The binder, a nanobody, covers a surface of the target protein (UniProt O13800) formed by a strand and the helices beside it. Initially, CDR2 and the adjoining framework pair with the strand, while CDR3 reaches onto a helix. All structures and binding effects here are computed, not measured.

Target sequence: MNQVTQFSGNSANLMLYWILKSYYSRFDRIMWIDTLGTFNPAALPLPCLEKTMLVRSFDAQGLKDAVDELESNLKSSEDQAYALCIDSFSNPIGLLMAQGNISFAHAFMMTLGRKCRILTRKFRLAVYLSTSLVYIKQLHLSKPALGNSWPFCLDHSYILEDQQHNKCLVHCNQSRKDLLGCSQLFLLLKGSFTHEYLTIDFYNGTPVSVSSKLHVSPSLYHSSTLNSPS

Starting binder: DVQLVESGGGLVQPGGSLRLSCAASGRTFSSYAVGWFRQAPGKEREFIGAISGSGGSTYYAVSEKGRFTISRDNSKNTLYLQMNSLRPEDTAVYYCAAGRYTSAYTESEYDYWGQGTLVTVSS

The two are predicted to dock like this:
């Protein structure tokens, strides 16, 4: 709650469904912004769907309009707990960048990200968003999209790495909590996560349990820039 | 008095598709959110979805599970509702509404209403 949390990777949208399935009873209202047209209502329980407003926004302006609408709803709903899920945040920004004006696209992105963060501080709002990974050929690693300034809009960032045997490793890439380098192993069965262990409370962004059967070393991602020994 | 007129209703078989139109007249509705509601016999009117004044976002109650698509043509002042995979449960009077807010939650935020168009889904 009161935080902006990012999930990056091919399975990031499945993590958003898992979060809602796990925590929907803690929210009074849910807004799901679908920028890809891929929202799957079968992934969520009916009581969760009944609280959920689906917003389809296929460009950057549509994404901004949806966040402005959320702000209006927050102002009129004084004590309600909200979740905002954005799947995917990176797609409409990437399309805006592809139009050729990178400086404008970057400023638009940063303005929108700062707004989301400010809203989480002013209201009872949790923001969960998905982004793609970008492969950096020179380093043989992937890192979250949207460049080096984007993380300043986030409280937490997690990288999802698909594993063999229908598993997905969720690695903490950035946290304002004492979670950096912590990891959770999820079982990805039939396009849905089931947890083996919950060591992070994604509602509060704090450790729920200190026990974990898997503590993945930073070298699993081989991301020297993200796991610098400094 | 009503500046919103729905059309395109009628009888359709289960599994079929139908496209409803809502023609707006009077002042420019590019600054207004426009939405679709329906009322089945013996039930309360329910929100289907809306589109923002800019047209950049569409809002849906998730009960349709993605079968319906809302679009807007500001050059024609027309709102559309594309309905696919229709079921007998979709039988209702369909209303178009316009308001100053893009709220998806309450009828009271919509100031202008059409008279409705009947959709019947029956074999």
């Amino acid at each position: 709650m009161n935080q902006v949390t990012q999930f990056s990777g091919n399975s990031a949208n499945l993590m958003l469904y898992w979060i809602l399935k796990s925590y929907y009873s803690r929210f009074d209202r849910i807004m799901w912004i679908d920028t890809l047209g891929t929202f799957n209502p079968a992934a969520l329980p009916l009581p969760c769907l009944e609280k959920t407003m689906l917003v389809r926004s296929f460009d950057a302006q549509g994404l901004k309009d949806a966040v402005d609408e959320l702000e209006s709803n927050l102002k009129s709903s004084e004590d309600q707990a909200y979740a905002l899920c954005i799947d995917s945040f990176s797609n409409p920004i990437g399309l805006l960048m592809a139009q050729g004006n990178i400086s404008f696209a970057h400023a638009f992105m940063m303005t929108l990200g700062r707004k989301c963060r400010i809203l989480t501080r002013k209201f009872r709002l949790a923001v969960y968003l998905s982004t793609s990974l970008v492969y950096i050929k020179q380093l043989h690693l992937s890192k979250p999209a949207l460049g080096n300034s984007w993380p300043f809009c986030l409280d937490h960032s997690y990288i999802l790495e698909d594993q063999q045997h229908n598993k997905c490793l969720v690695h903490c890439n950035q946290s304002r909590k004492d979670l950096l380098g912590c990891s959770q192993l999820f079982l990805l069965l039939k396009g849905s996560f089931t947890h083996e262990y919950l060591t992070i409370d994604f509602y509060n962004g704090t450790p729920v349990s200190v026990s974990s059967k898997l503590h993945v070393s930073p070298s699993l991602y081989h991301s020297s820039t993200l796991n610098s020994p400094s | 008095d009503v500046q919103l007129v729905e059309s395109g209703g009628g009888l359709v078989q289960p599994g079929g598709s139908l496209r409803l139109s809502c023609a707006a007249s009077g002042r420019t509705f590019s600054s207004y959110a426009v939405g679709w509601f329906r009322q089945a016999p013996g039930k309360e009117r329910e929100f289907i979805g809306a589109i923002s004044g800019s047209g950049g976002s569409t809002y849906y109650a998730v009960s349709e599970k993605g079968r319906f698509t809302i679009s807007r043509d500001n050059s024609k002042n027309t709102l559309y509702l594309q309905m696919n995979s229709l079921r007998p449960e979709d039988t209702a009077v369909y209303y178009c509404a316009a308001g100053r807010y893009t709220s998806a939650y309450t009828e009271s935020e919509y100031d202008y209403w059409g008279q409705g168009t009947l959709v019947t889904v029956s074999s």

Numbering is sequential along each chain and follows no antibody scheme. Each design is made from the baseline, the best binder so far.

## Design 1: Y105I+E109D

In CDR3, Y105 rests against target R29, M53 and N73, while E109 has no steady contact. The predicted outcome for Y105I+E109D, relative to the baseline, is a large loss. No reliable bound structure emerges, so contacts cannot explain the result, and neither mutation can be blamed alone.

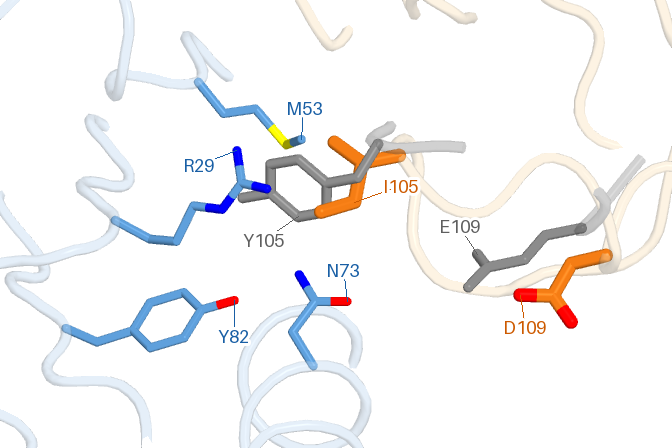
Y105I+E109D, with old side chains gray, new ones orange, and target R29, M53, N73 and Y82 blue. Dashes in these pictures mark polar contacts in a single prediction; the text follows the consensus of the predictions, so the two can differ.

## Design 2: T102S

CDR3 residue T102 touches target E69 and hydrogen-bonds to it through backbone and side chain. Variant T102S is predicted to behave much like the baseline. Serine retains the packing and backbone bond, suggesting that the side-chain bond is dispensable here.

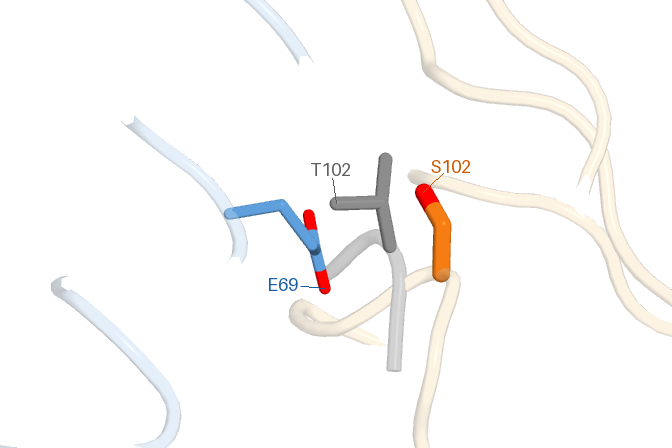
T102S beside target E69.

## Design 3: T102H

Histidine replaces the same threonine facing target E69. The T102H variant, set against the baseline, is a roughly equivalent binder in the model. H102 lies against target D68 and E69 without either hydrogen bond, and binder V62 loses several contacts. Position 102 appears tolerant.

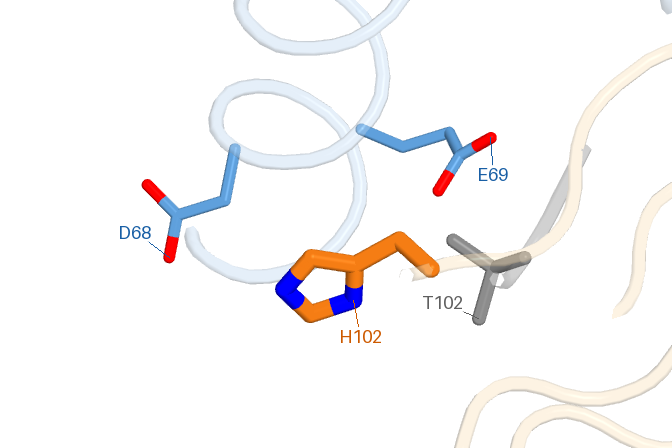
T102H with target D68 and E69.

## Design 4: V62L+T106F

Framework V62 sits among target F39, L49, T52 and L54; T106 in CDR3 has no stable partner. Compared with the baseline, V62L+T106F is predicted to bind tighter, and both mutations are carried forward.

L62 keeps those contacts and adds a backbone hydrogen bond with target T52. F106 meets target N73 and S76, and binder S103 gains a bond to target E69. Leucine may fill the largely hydrophobic patch better, but its contribution is not isolated.

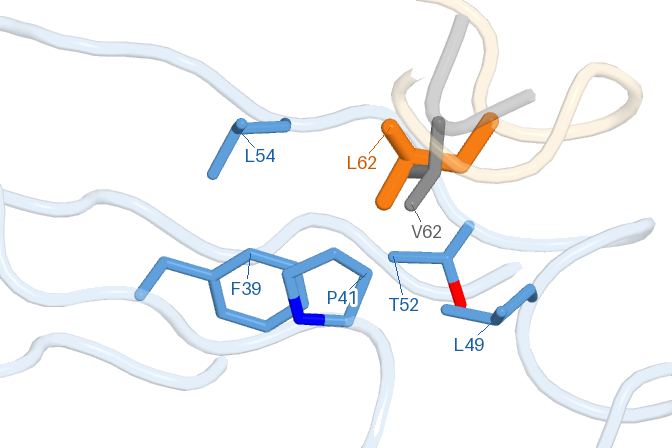
V62L among target F39, P41, L49, T52 and L54.

## Design 5: S57T+S103R

Binder S57 in CDR2 hydrogen-bonds to target S57, and S103 in CDR3 to target E69. Swapping in S57T+S103R is expected to leave an about equally good binder. T57 preserves its bond. R103 keeps the backbone bond to E69 and reaches target S72 and S76, while binder F106 loses touch with S76. These changes may offset each other.

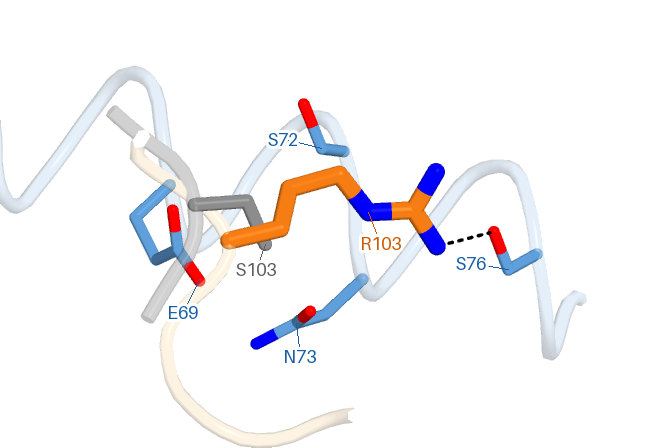
S103R with target E69, S72, N73 and S76.

## Design 6: Y105A

Y105A removes the CDR3 ring that lies against target R29 and M53. The computed outcome, relative to the baseline, is essentially a wash. Alanine only grazes these residues, and binder F47 loses contact with target M53. The ring therefore seems inessential in this background.

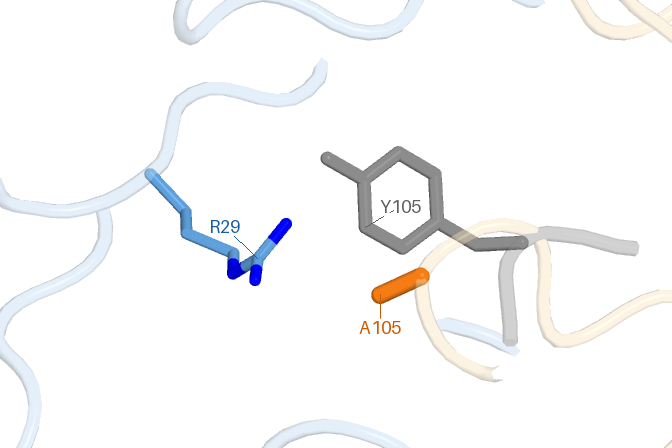
Y105A near target R29, with the old binder superimposed on the new pose.

## Design 7: F106M

CDR3 residue F106 leans on target N73 and S76. Variant F106M behaves as an improved binder in the prediction and becomes the baseline. Methionine makes no persistent target contact, and binder S103 loses a bond to target E69, so the contacts do not explain the gain.

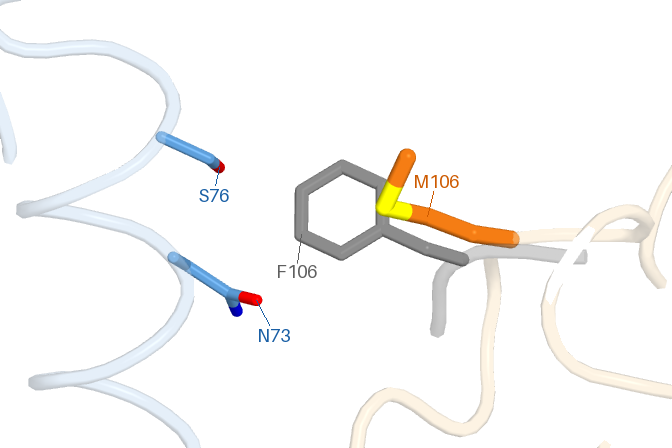
F106M with target N73 and S76.

## Design 8: S103T+Y105V

Binder S103 makes a backbone hydrogen bond to target E69; binder Y105 contacts target M53 and bonds to R29 and N73. Set against the baseline, S103T+Y105V is a slightly weaker predicted binder.

Both new residues bond to target E69, with T103 touching target D65 and V105 retaining M53. Valine lacks the tyrosine's polar reach, which may matter, although binder Y60, K65 and A104 also lose contacts.

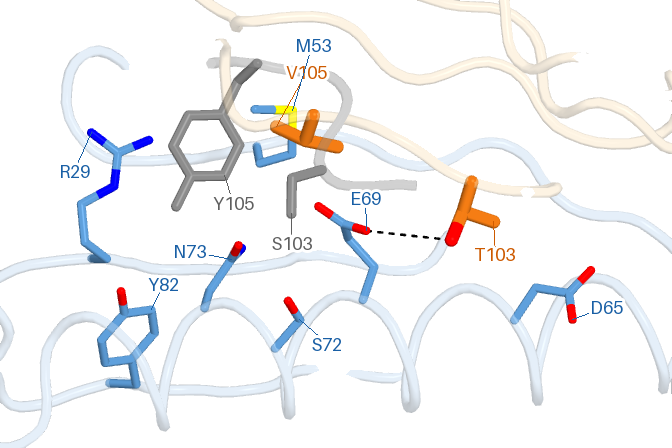
S103T+Y105V with target residues including R29, M53, D65, E69 and N73.

## Design 9: S57T+T58E+E107Y

In CDR2, S57 bonds to target S57 and T58 pairs with the backbone of target R56; E107 in CDR3 has no steady contact. The variant and the baseline are predicted to bind about the same.

E58 adds a salt bridge to target R56, but T57 loses its hydrogen bond and Y107 finds no partner. The new charge pair is apparently insufficient in this combination.

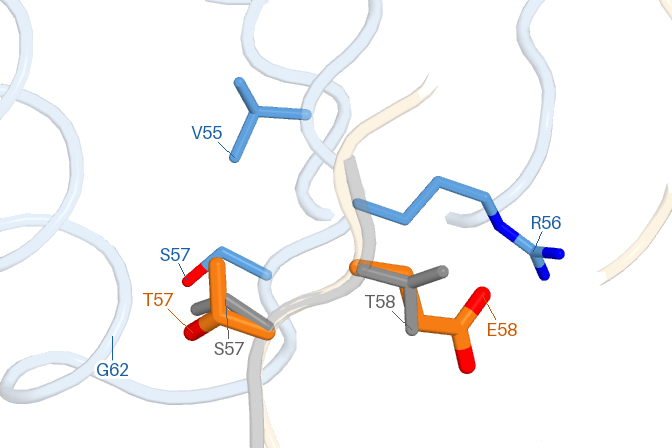
S57T+T58E with target V55, R56, S57 and G62.

## Design 10: S57L+Y105L

Leucines replace binder S57, bonded to target S57, and binder Y105, which contacts target R29, M53 and N73. Swapping in S57L+Y105L is expected to leave a far weaker binder than the baseline. The complex cannot be modelled with confidence. Removing both hydroxyl groups may leave polar partners unsatisfied, or leucine may fit poorly at either site.

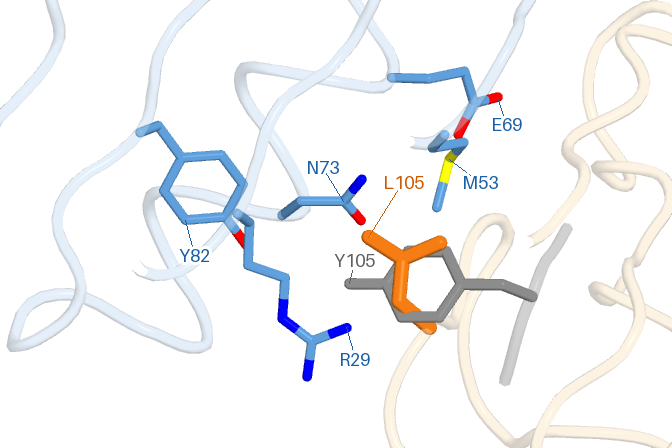
Y105L with target R29, M53, E69, N73 and Y82.

## Design 11: L62V+R100E+E107Y

Framework L62 occupies the patch around target F39, L49 and L54, whereas CDR3 residues R100 and E107 lack stable contacts. The predicted outcome for L62V+R100E+E107Y against the baseline is a large loss. No dependable pose is obtained. Because V62 and Y107 each occur in bound models, the charge reversal at 100 is a plausible but unproven cause.

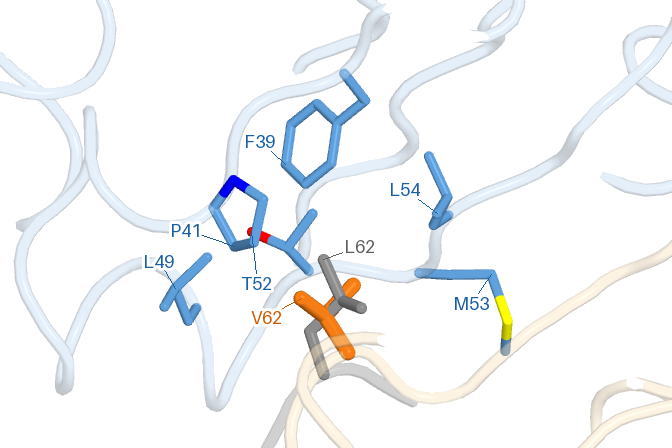
L62V with target F39, P41, L49, T52, M53 and L54.

## Design 12: G56S+T102S

G56 in CDR2 brushes target R56, and T102 in CDR3 bonds to target E69. Variant G56S+T102S is modelled as a compromised binder relative to the baseline. S56 makes only glancing contacts, including target D59, Q61 and D65, and S102 loses the bond. T102S alone is neutral on the starting binder, which tentatively implicates serine at 56 or the combination.

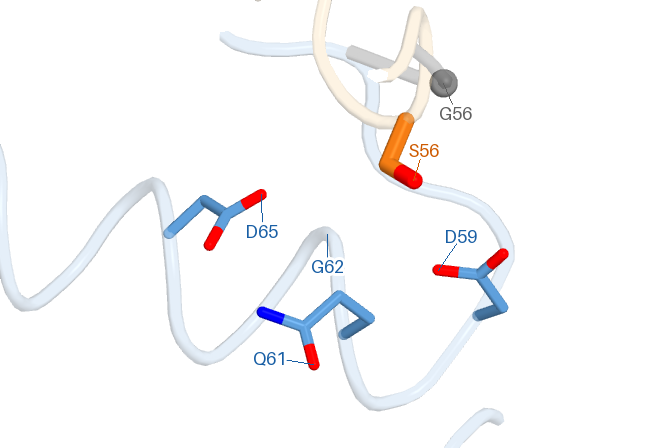
G56S with target D59, Q61, G62 and D65.

## Design 13: S52T+T58E+E107Y

Binder S52 in CDR2 and E107 in CDR3 have no steady target contacts, while T58 pairs with the backbone of target R56. The S52T+T58E+E107Y variant, set against the baseline, is a stronger predicted binder, and all three mutations are kept.

E58 retains the pairing and adds the salt bridge to R56; binder T52 and Y107 make no lasting contact. Design 9 shares that bridge without improving, so S52T may help indirectly, or S57T may mask a benefit there.

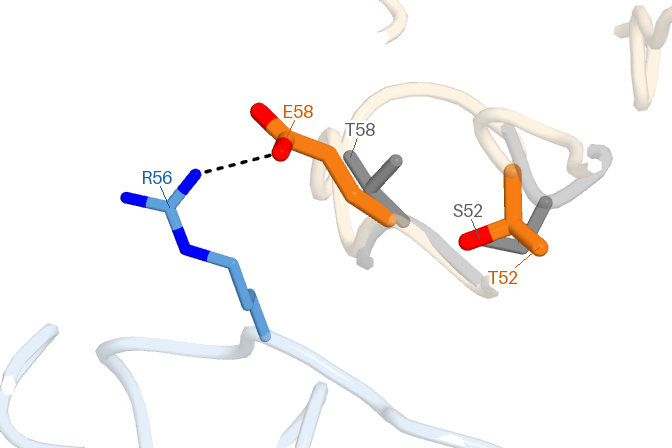
S52T+T58E with target R56.

## Design 14: S54R+G56N+Y59F

In CDR2, S54 and G56 lack steady contacts, and Y59 lies across target M53, V55 and E69. The variant and the baseline are computed to bind about equally, so the baseline stays.

R54 skims target Q61, N56 hydrogen-bonds to target F58 and D59, and F59 keeps the ring's contacts while adding target A66. The tyrosine hydroxyl seems unnecessary, and the added bonds bring no evident net benefit.

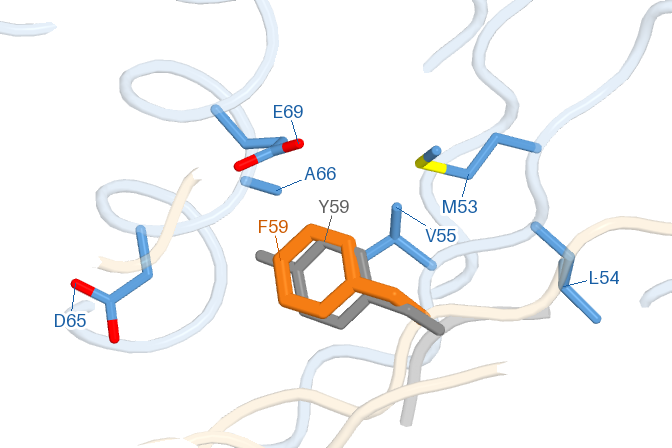
Y59F with target M53, L54, V55, D65, A66 and E69.

## What the predictions favor

The best design is design 13, which carries S52T+T58E+V62L+T106M+E107Y relative to the start. It is predicted to bind far better than the starting nanobody, with moderate confidence in the modelled interface.

Final binder: DVQLVESGGGLVQPGGSLRLSCAASGRTFSSYAVGWFRQAPGKEREFIGAITGSGGSEYYALSEKGRFTISRDNSKNTLYLQMNSLRPEDTAVYYCAAGRYTSAYMYSEYDYWGQGTLVTVSS

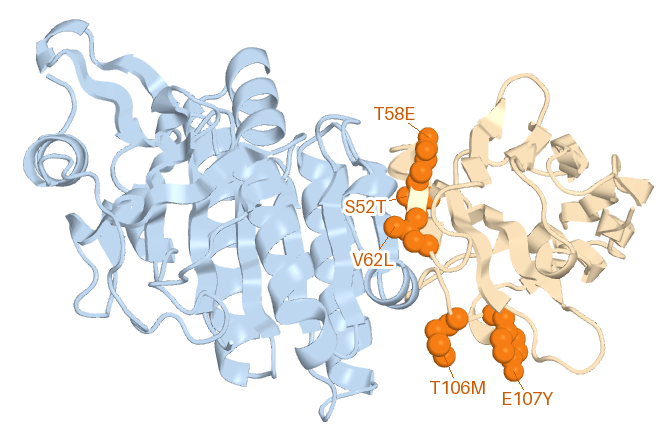
The final complex, with the target pale blue, the binder pale orange and side chains that differ from the start as orange spheres.

The predictions favor backbone pairing of binder positions 58, 60 and 62 with target R56, L54 and T52. Along this stretch, the best design places glutamate at 58 against target R56, aromatic rings at 59 and 60 over the strand, and leucine at 62 in the hydrophobic patch. A small hydroxyl side chain at 57 bonds to target S57, binder F47 touches target M53, and binder K65 forms a salt bridge with target E50.

In CDR3, positions 103 to 105 engage target E69, N73 and M53. Position 102 tolerates substitution, 105 accepts tyrosine or alanine, and 106 favors methionine over phenylalanine. The predictions disfavor the tested combinations containing branched aliphatic residues at 105, leucine at 57, serine at 56 or glutamate at 100, although none of these mutations is examined alone.